Interface swaps in a minibinder against an AlpA family regulator

The target was an AlpA family transcriptional regulator from Acinetobacter.

Target sequence: MNLPKYIQEKVITSAPASPEKIHICKTGKSAGQIRKFKAKPVRRGLLPITSKTLRLWVKQNKFPQPFSLNGLTVWESQTVLDWIEAHKHKASKNAK

Starting binder sequence: SNAFENRLINLMIEIGAEEYPSREELYNEVVRIASKYVPLSESEIYRRVKEAYKQYLVDYREYLEAHGLEGVEEVEEAEAEAAAEDQ

Every structure and binding outcome here was predicted by computation, and nothing was measured.

1. The first variant combined Glu14→Met, Glu62→Leu and Glu70→Arg in the binder. Glu14 had made a backbone hydrogen bond with target Lys38, Glu62 had hydrogen-bonded to target His23, Lys26 and Thr27, and Glu70 had rested on target Thr50. The modelled interaction got much weaker, leaving the starting design as the incumbent. No reliable binding pose emerged. Leucine's inability to form side-chain hydrogen bonds may have mattered, though the swaps were not separated.

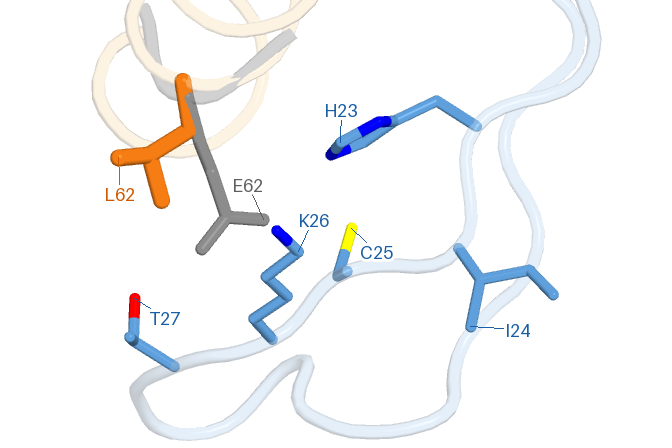
Glu62→Leu on the earlier pose, with the old side chain gray, the new one orange and target His23 to Thr27 blue. Throughout, dashed lines are the polar contacts of just the one model drawn; some don't hold up in repeat predictions, and the text doesn't count them.

2. His67→Glu changed a residue in the binder's third helix that had lain against target Lys21. This variant outperformed the start in silico and became the incumbent. Glu67 still lay against that lysine, while binder Gln55 lost its hydrogen bond to target Ser30. A negative charge probably suited the positive neighbor, although no salt bridge appeared in this model.

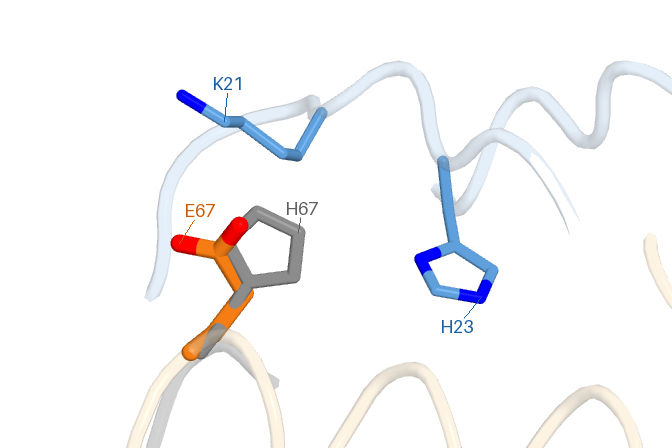
His67→Glu beside target Lys21 and His23.

3. Glu19→Trp, Gln55→His and Glu74→Lys came together. Binder Glu19 had formed salt bridges with target Lys10 and Lys40, and Gln55 had met the target's Gly28 to Ser30 loop. Glu74 had engaged target Ser51 and Arg55 while lying near target Glu9. The variant was expected to be a far weaker binder and was dropped. It could not be placed with confidence, perhaps because it gave up acidic partners for basic target residues.

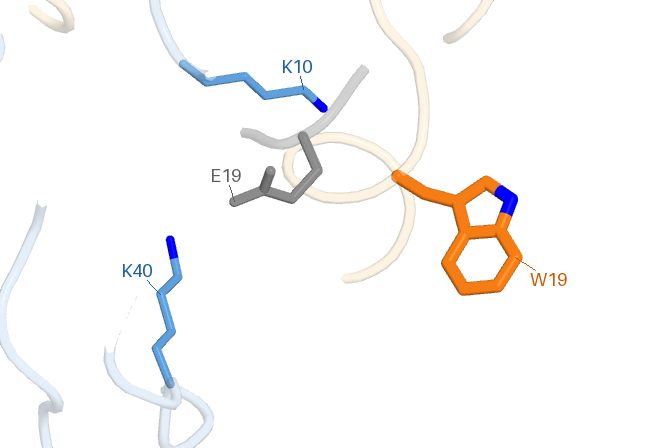
Glu19→Trp, overlaid on the earlier pose, with target Lys10 and Lys40.

4. The next swaps were Asn6→Ala, Tyr60→Trp and Glu73→Arg. Binder Asn6 had hydrogen-bonded to target Gln33 and Arg35, Tyr60 had leaned on target Phe37, and Glu73 had grazed target Lys52 and Arg55. In silico, the combination badly underperformed the incumbent. Its pose was too uncertain to interpret. Lost hydrogen bonds, a bulkier ring and a positive charge near basic residues were all possible causes.

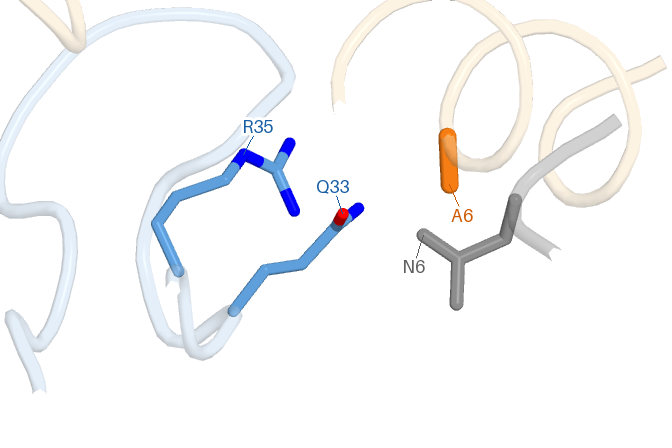
Asn6→Ala with target Gln33 and Arg35.

5. Glu67→Lys, Leu69→Asn and Glu70→Met altered binder residues that had touched target Lys21, Ser18 and Thr50, respectively. The modelled interaction got weaker, and the incumbent stayed. Lys67 only brushed target Ser18 and Lys21, and neither Asn69 nor Met70 held a steady contact. Repulsion between the lysines was plausible, but could not be distinguished from the loss of the loop contacts.

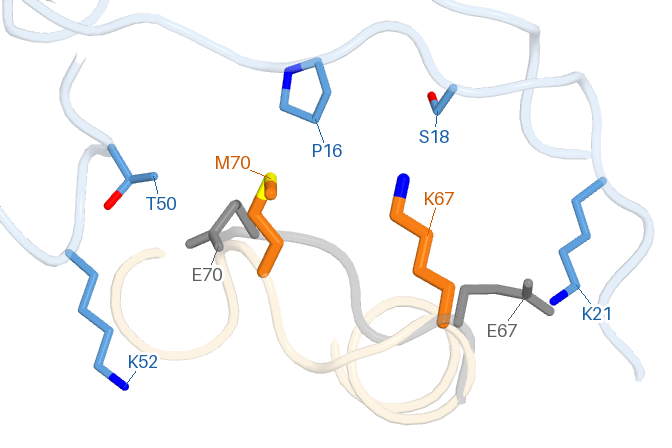
Glu67→Lys and Glu70→Met with target Ser18, Lys21 and Thr50.

6. Tyr63→His replaced a ring on the binder's third helix that had nestled against target Lys21, His23 and Phe37. Predicted binding was essentially unchanged, and the swap was not adopted. His63 retained the same partners, while binder Glu74 lost its hydrogen bond to target Ser51. A smaller aromatic ring apparently sufficed, suggesting that the tyrosine hydroxyl contributed little.

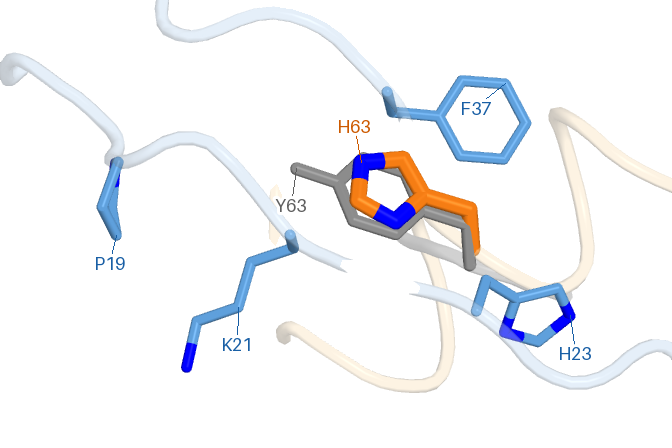
Tyr63→His among target Lys21, His23 and Phe37.

7. This variant carried Glu18→Gln, Gln55→Pro and Leu69→Ser. Binder Glu18 had formed a salt bridge with target Lys40, Gln55 had hydrogen-bonded to the backbone of target Lys29, and Leu69 had touched target Ser18. A much weaker binder was expected, so none was kept. The prediction settled on no dependable pose. Proline may have disturbed the third helix, while neutral glutamine could not preserve the salt bridge.

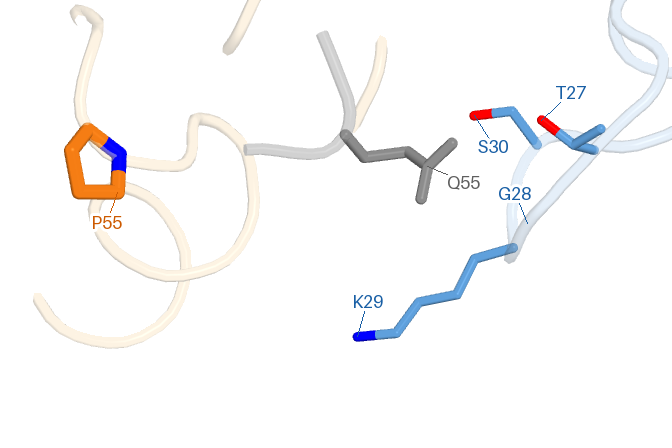
Gln55→Pro, superimposed on the earlier pose, with target Thr27 to Ser30.

8. Glu62→Thr shortened a third-helix side chain that had hydrogen-bonded to target Thr27 and to the backbone of target Lys26 and Thr27. The variant underperformed in silico and was set aside. Thr62 made only a glancing contact with target His23. Elsewhere, binder Glu67 gained a salt bridge to target Lys21, and binder Glu19 lost one to target Lys10. Threonine probably lacked both the reach and the charge to hold the target loop.

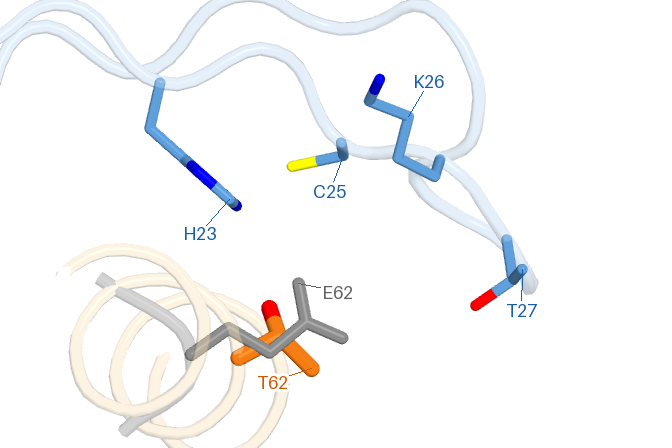
Glu62→Thr near target His23, Cys25, Lys26 and Thr27.

9. Glu5→Asp, Glu14→Met and Tyr63→Gln were made at once. Binder Glu5 had paired with target Lys29, Glu14 had made its backbone hydrogen bond with target Lys38, and Tyr63 had contacted target Lys21, His23 and Phe37. The modelled interaction became far weaker, and the incumbent stood. No trustworthy pose remained. Removing the aromatic ring was one possible cause, but either first-helix swap could have contributed.

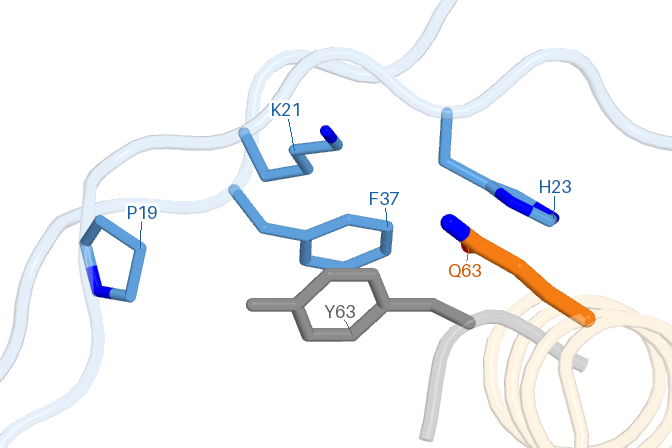
Tyr63→Gln, placed on the earlier pose, with target Lys21, His23 and Phe37.

10. Glu67→Tyr put an aromatic ring where the binder's glutamate had met target Lys21. The result was expected to be a weaker binder, so Glu67 was retained. Tyr67 still lay against the lysine and added a hydrogen bond to the backbone of target Ile22. That bond seemingly did not make up for the negative charge removed.

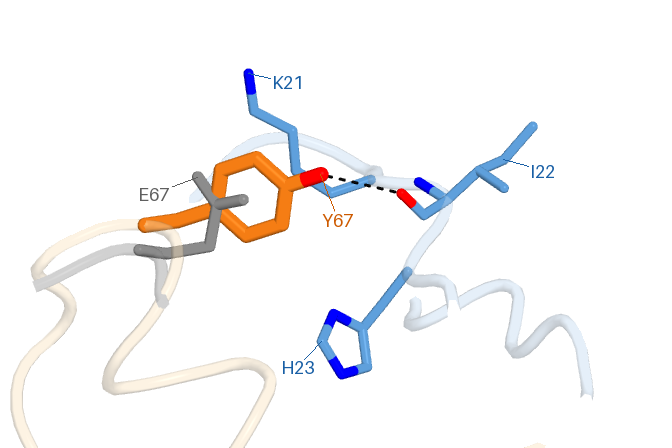
Glu67→Tyr alongside target Lys21, Ile22 and His23.

11. Ile9→Leu, Ile13→Leu and Glu70→Asp were combined. In the binder's first helix, both isoleucines had rested on target Arg35, with Ile13 also reaching target Phe37. Glu70 had touched target Thr50 from a loop. The modelled interaction got much stronger, making this the incumbent. The leucines kept the same partners, while Asp70 sat against target Thr50 and Ser51 and hydrogen-bonded to the backbone of target Ser51 and Lys52. Among other changes, binder Glu67 gained a salt bridge to target Lys21, and binder Glu5 lost its bridge to target Lys29. The shorter acid may have suited the exposed backbone at the start of a target helix, though no swap was isolated.

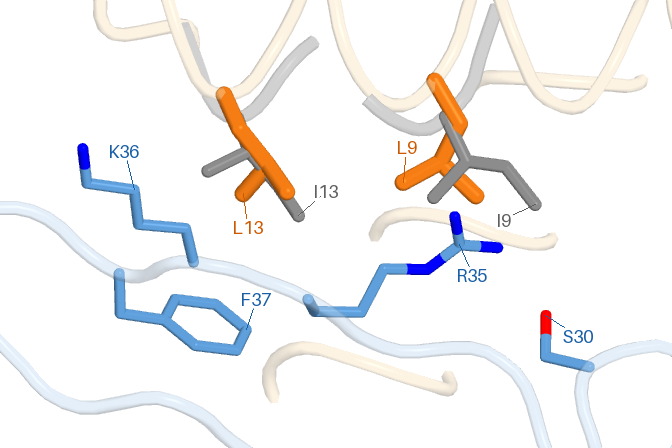
Ile9→Leu and Ile13→Leu with target Arg35, Lys36 and Phe37.

12. Tyr63→Val exchanged the binder ring lying against target Lys21, His23 and Phe37 for a small branched side chain. It underperformed the incumbent by a wide margin in silico. Val63 reached target His23 and Phe37 but no longer Lys21, and binder Asp70 lost its hold on target Thr50 and Ser51. Given that histidine had been tolerated, the site probably needed a broad, flat side chain more than simple hydrophobicity.

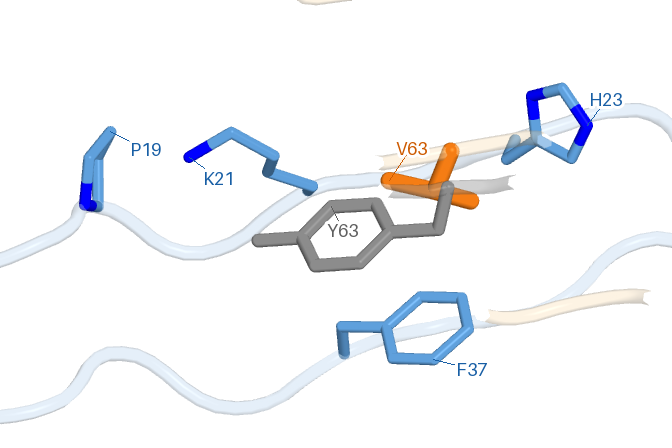
Tyr63→Val with target Lys21, His23 and Phe37.

13. Asp59→Asn, Asp70→Glu and Glu74→Asp followed. Binder Asp59 had touched target Cys25, hydrogen-bonded to target Ser30 and formed a salt bridge with target Arg35. Asp70 had bonded to the backbone of target Ser51 and Lys52, while Glu74 had sat near target Glu9. Expected to be a far weaker binder, the variant was discarded. Its placement was uncertain. Although each swap was conservative, neutralizing Asp59 and lengthening Asp70 could both have broken precise polar contacts.

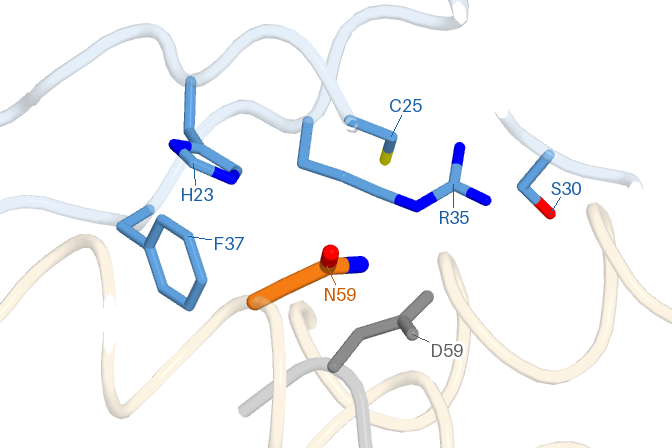
Asp59→Asn among target Cys25, Ser30 and Arg35.

14. Leu13→Phe enlarged a first-helix residue that had fitted against target Arg35 and Phe37. The modelled interaction weakened, and Leu13 stayed. Phe13 touched the same residues, but the binder shifted, gaining some contacts while losing those of its Glu14 with target Lys38 and its Glu18 with target Lys10 and Lys40. The ring was probably too bulky for the previous arrangement.

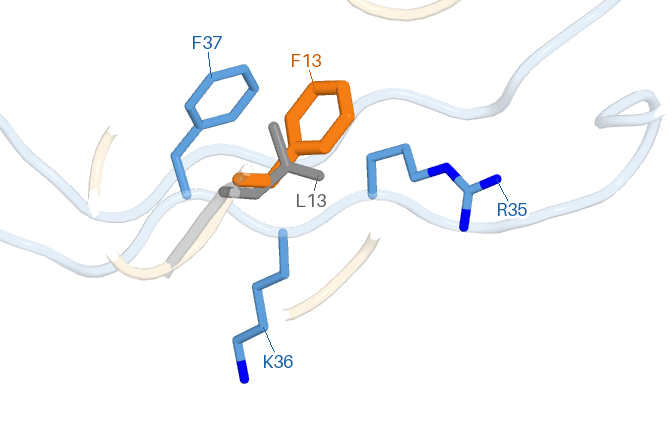
Leu13→Phe with target Arg35, Lys36 and Phe37, the old binder overlaid on the new pose.

15. Glu74→Trp replaced an acid in the binder's fourth helix that lay close to the similarly charged target Glu9. The variant outperformed the incumbent in silico and took its place. Trp74 only skimmed target Arg55, and binder Pro21 gained a backbone hydrogen bond with target Gln8. With so little direct contact from the ring, relief of charge repulsion seemed a likelier explanation than new packing.

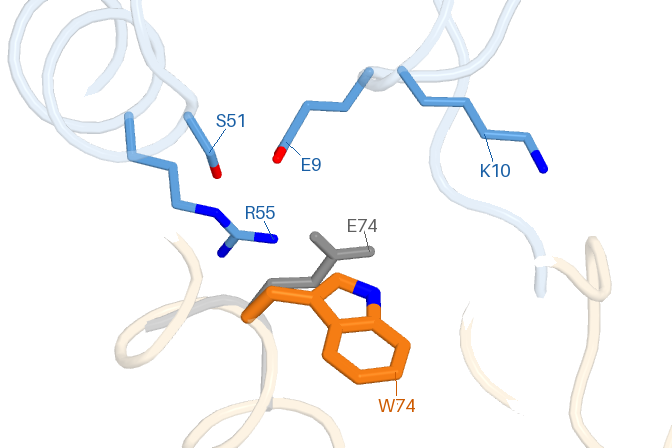
Glu74→Trp with target Glu9, Lys10, Ser51 and Arg55.

16. Glu73→Ile changed the neighboring binder residue, which had leaned on target Lys52. The modelled interaction got far weaker, so the swap was rejected. Ile73 found no lasting partner. Despite new contacts elsewhere, binder Asp70 lost its contact with target Thr50 and its bond to the backbone of target Ser51. Glutamate may have helped position this region through attraction to the lysine.

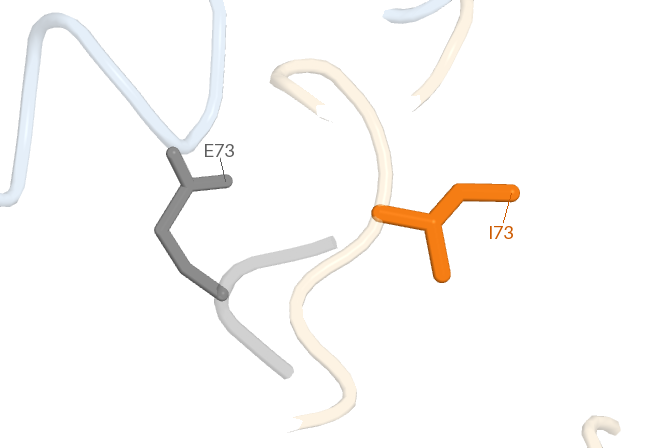
Glu73→Ile, the old binder overlaid on the new pose, with no target residue near enough to draw.

17. Glu73→Tyr placed a ring at the same binder position, again replacing the glutamate beside target Lys52. This variant was expected to be a weaker binder, and the incumbent remained. Tyr73 lay against target Ala15 instead, binder Trp74 settled onto target Arg55, and binder Asp70 no longer packed against target Ser51. As with isoleucine, new contacts apparently failed to compensate for removing the acid.

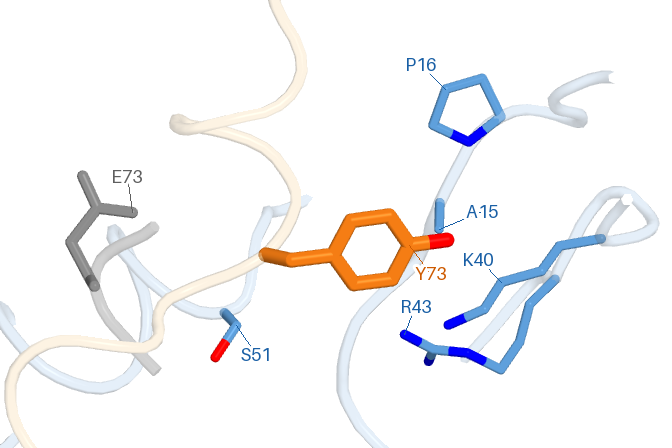
Glu73→Tyr with target Ala15, Pro16 and Ser51, the old binder superimposed on the new pose.

18. Asn6→Ser, Glu62→Asn and Tyr63→Val were introduced together. Binder Asn6 had hydrogen-bonded to target Gln33 and Arg35, Glu62 had done so to target His23, Lys26 and Thr27, and Tyr63 had rested on target Lys21, His23 and Phe37. The set underperformed heavily in silico and was not carried forward. No convincing pose was found. Valine alone had been very costly in an earlier incumbent, and shortening the polar side chains may have compounded that.

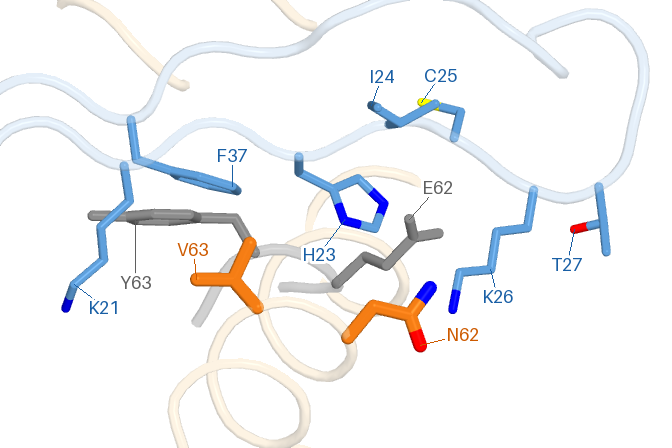
Glu62→Asn and Tyr63→Val with target Lys21, His23, Lys26, Thr27 and Phe37.

19. Glu62→Gln preserved the length but removed the charge of the binder residue bonded to target His23, Thr27 and the backbone of Lys26 and Thr27. The modelled interaction got weaker, and Glu62 was kept. Gln62 made no persistent target contact. Reach alone therefore seemed insufficient, probably because the loop's hydrogen-bond donors favored a carboxylate over an amide.

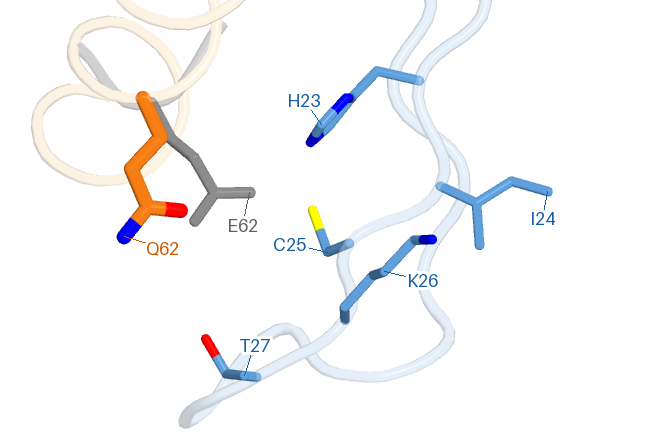
Glu62→Gln beside target His23 to Thr27.

The best design overall was variant 15, carrying Ile9→Leu, Ile13→Leu, His67→Glu, Glu70→Asp and Glu74→Trp. It was expected to be a much stronger binder than the start, and its interface was predicted with confidence.

Final binder sequence: SNAFENRLLNLMLEIGAEEYPSREELYNEVVRIASKYVPLSESEIYRRVKEAYKQYLVDYREYLEAEGLDGVEWVEEAEAEAAAEDQ

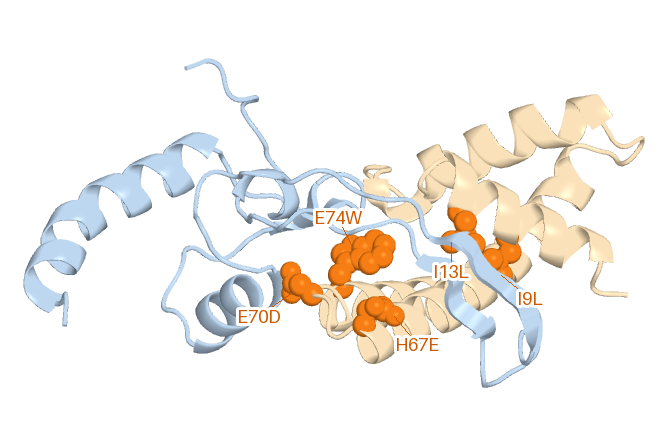
The final complex, with the target pale blue, the binder pale orange and side chains that differ from the start as orange spheres.

The predictions favored a binder that met this basic target with well-placed acids. Single swaps supported glutamate at binder position 62 for target His23, Lys26 and Thr27, at 67 for target Lys21, and at 73 for target Lys52. Binder Asp70 bonded to the backbone of target Ser51 and Lys52, although its benefit was never separated from that of the leucines. Salt bridges also joined binder Asp59 to target Arg35, binder Glu18 and Glu19 to target Lys40, and binder Glu77 to target Arg55, but none was tested alone. The exception was binder position 74, near target Glu9, where tryptophan was preferred to glutamate.

Along the target's strands, the favored design set binder Leu9 and Leu13 against target Arg35, which also took hydrogen bonds from binder Asn6 and Asn10. Binder Leu13, Tyr60 and Tyr63 gathered around target Phe37, with histidine about as suitable as tyrosine at 63. The changes to avoid in the binder, as predicted, were a bulky ring at 13, a small branched residue at 63, and loss of the acids at 62, 67 or 73, even when the replacement offered a new contact.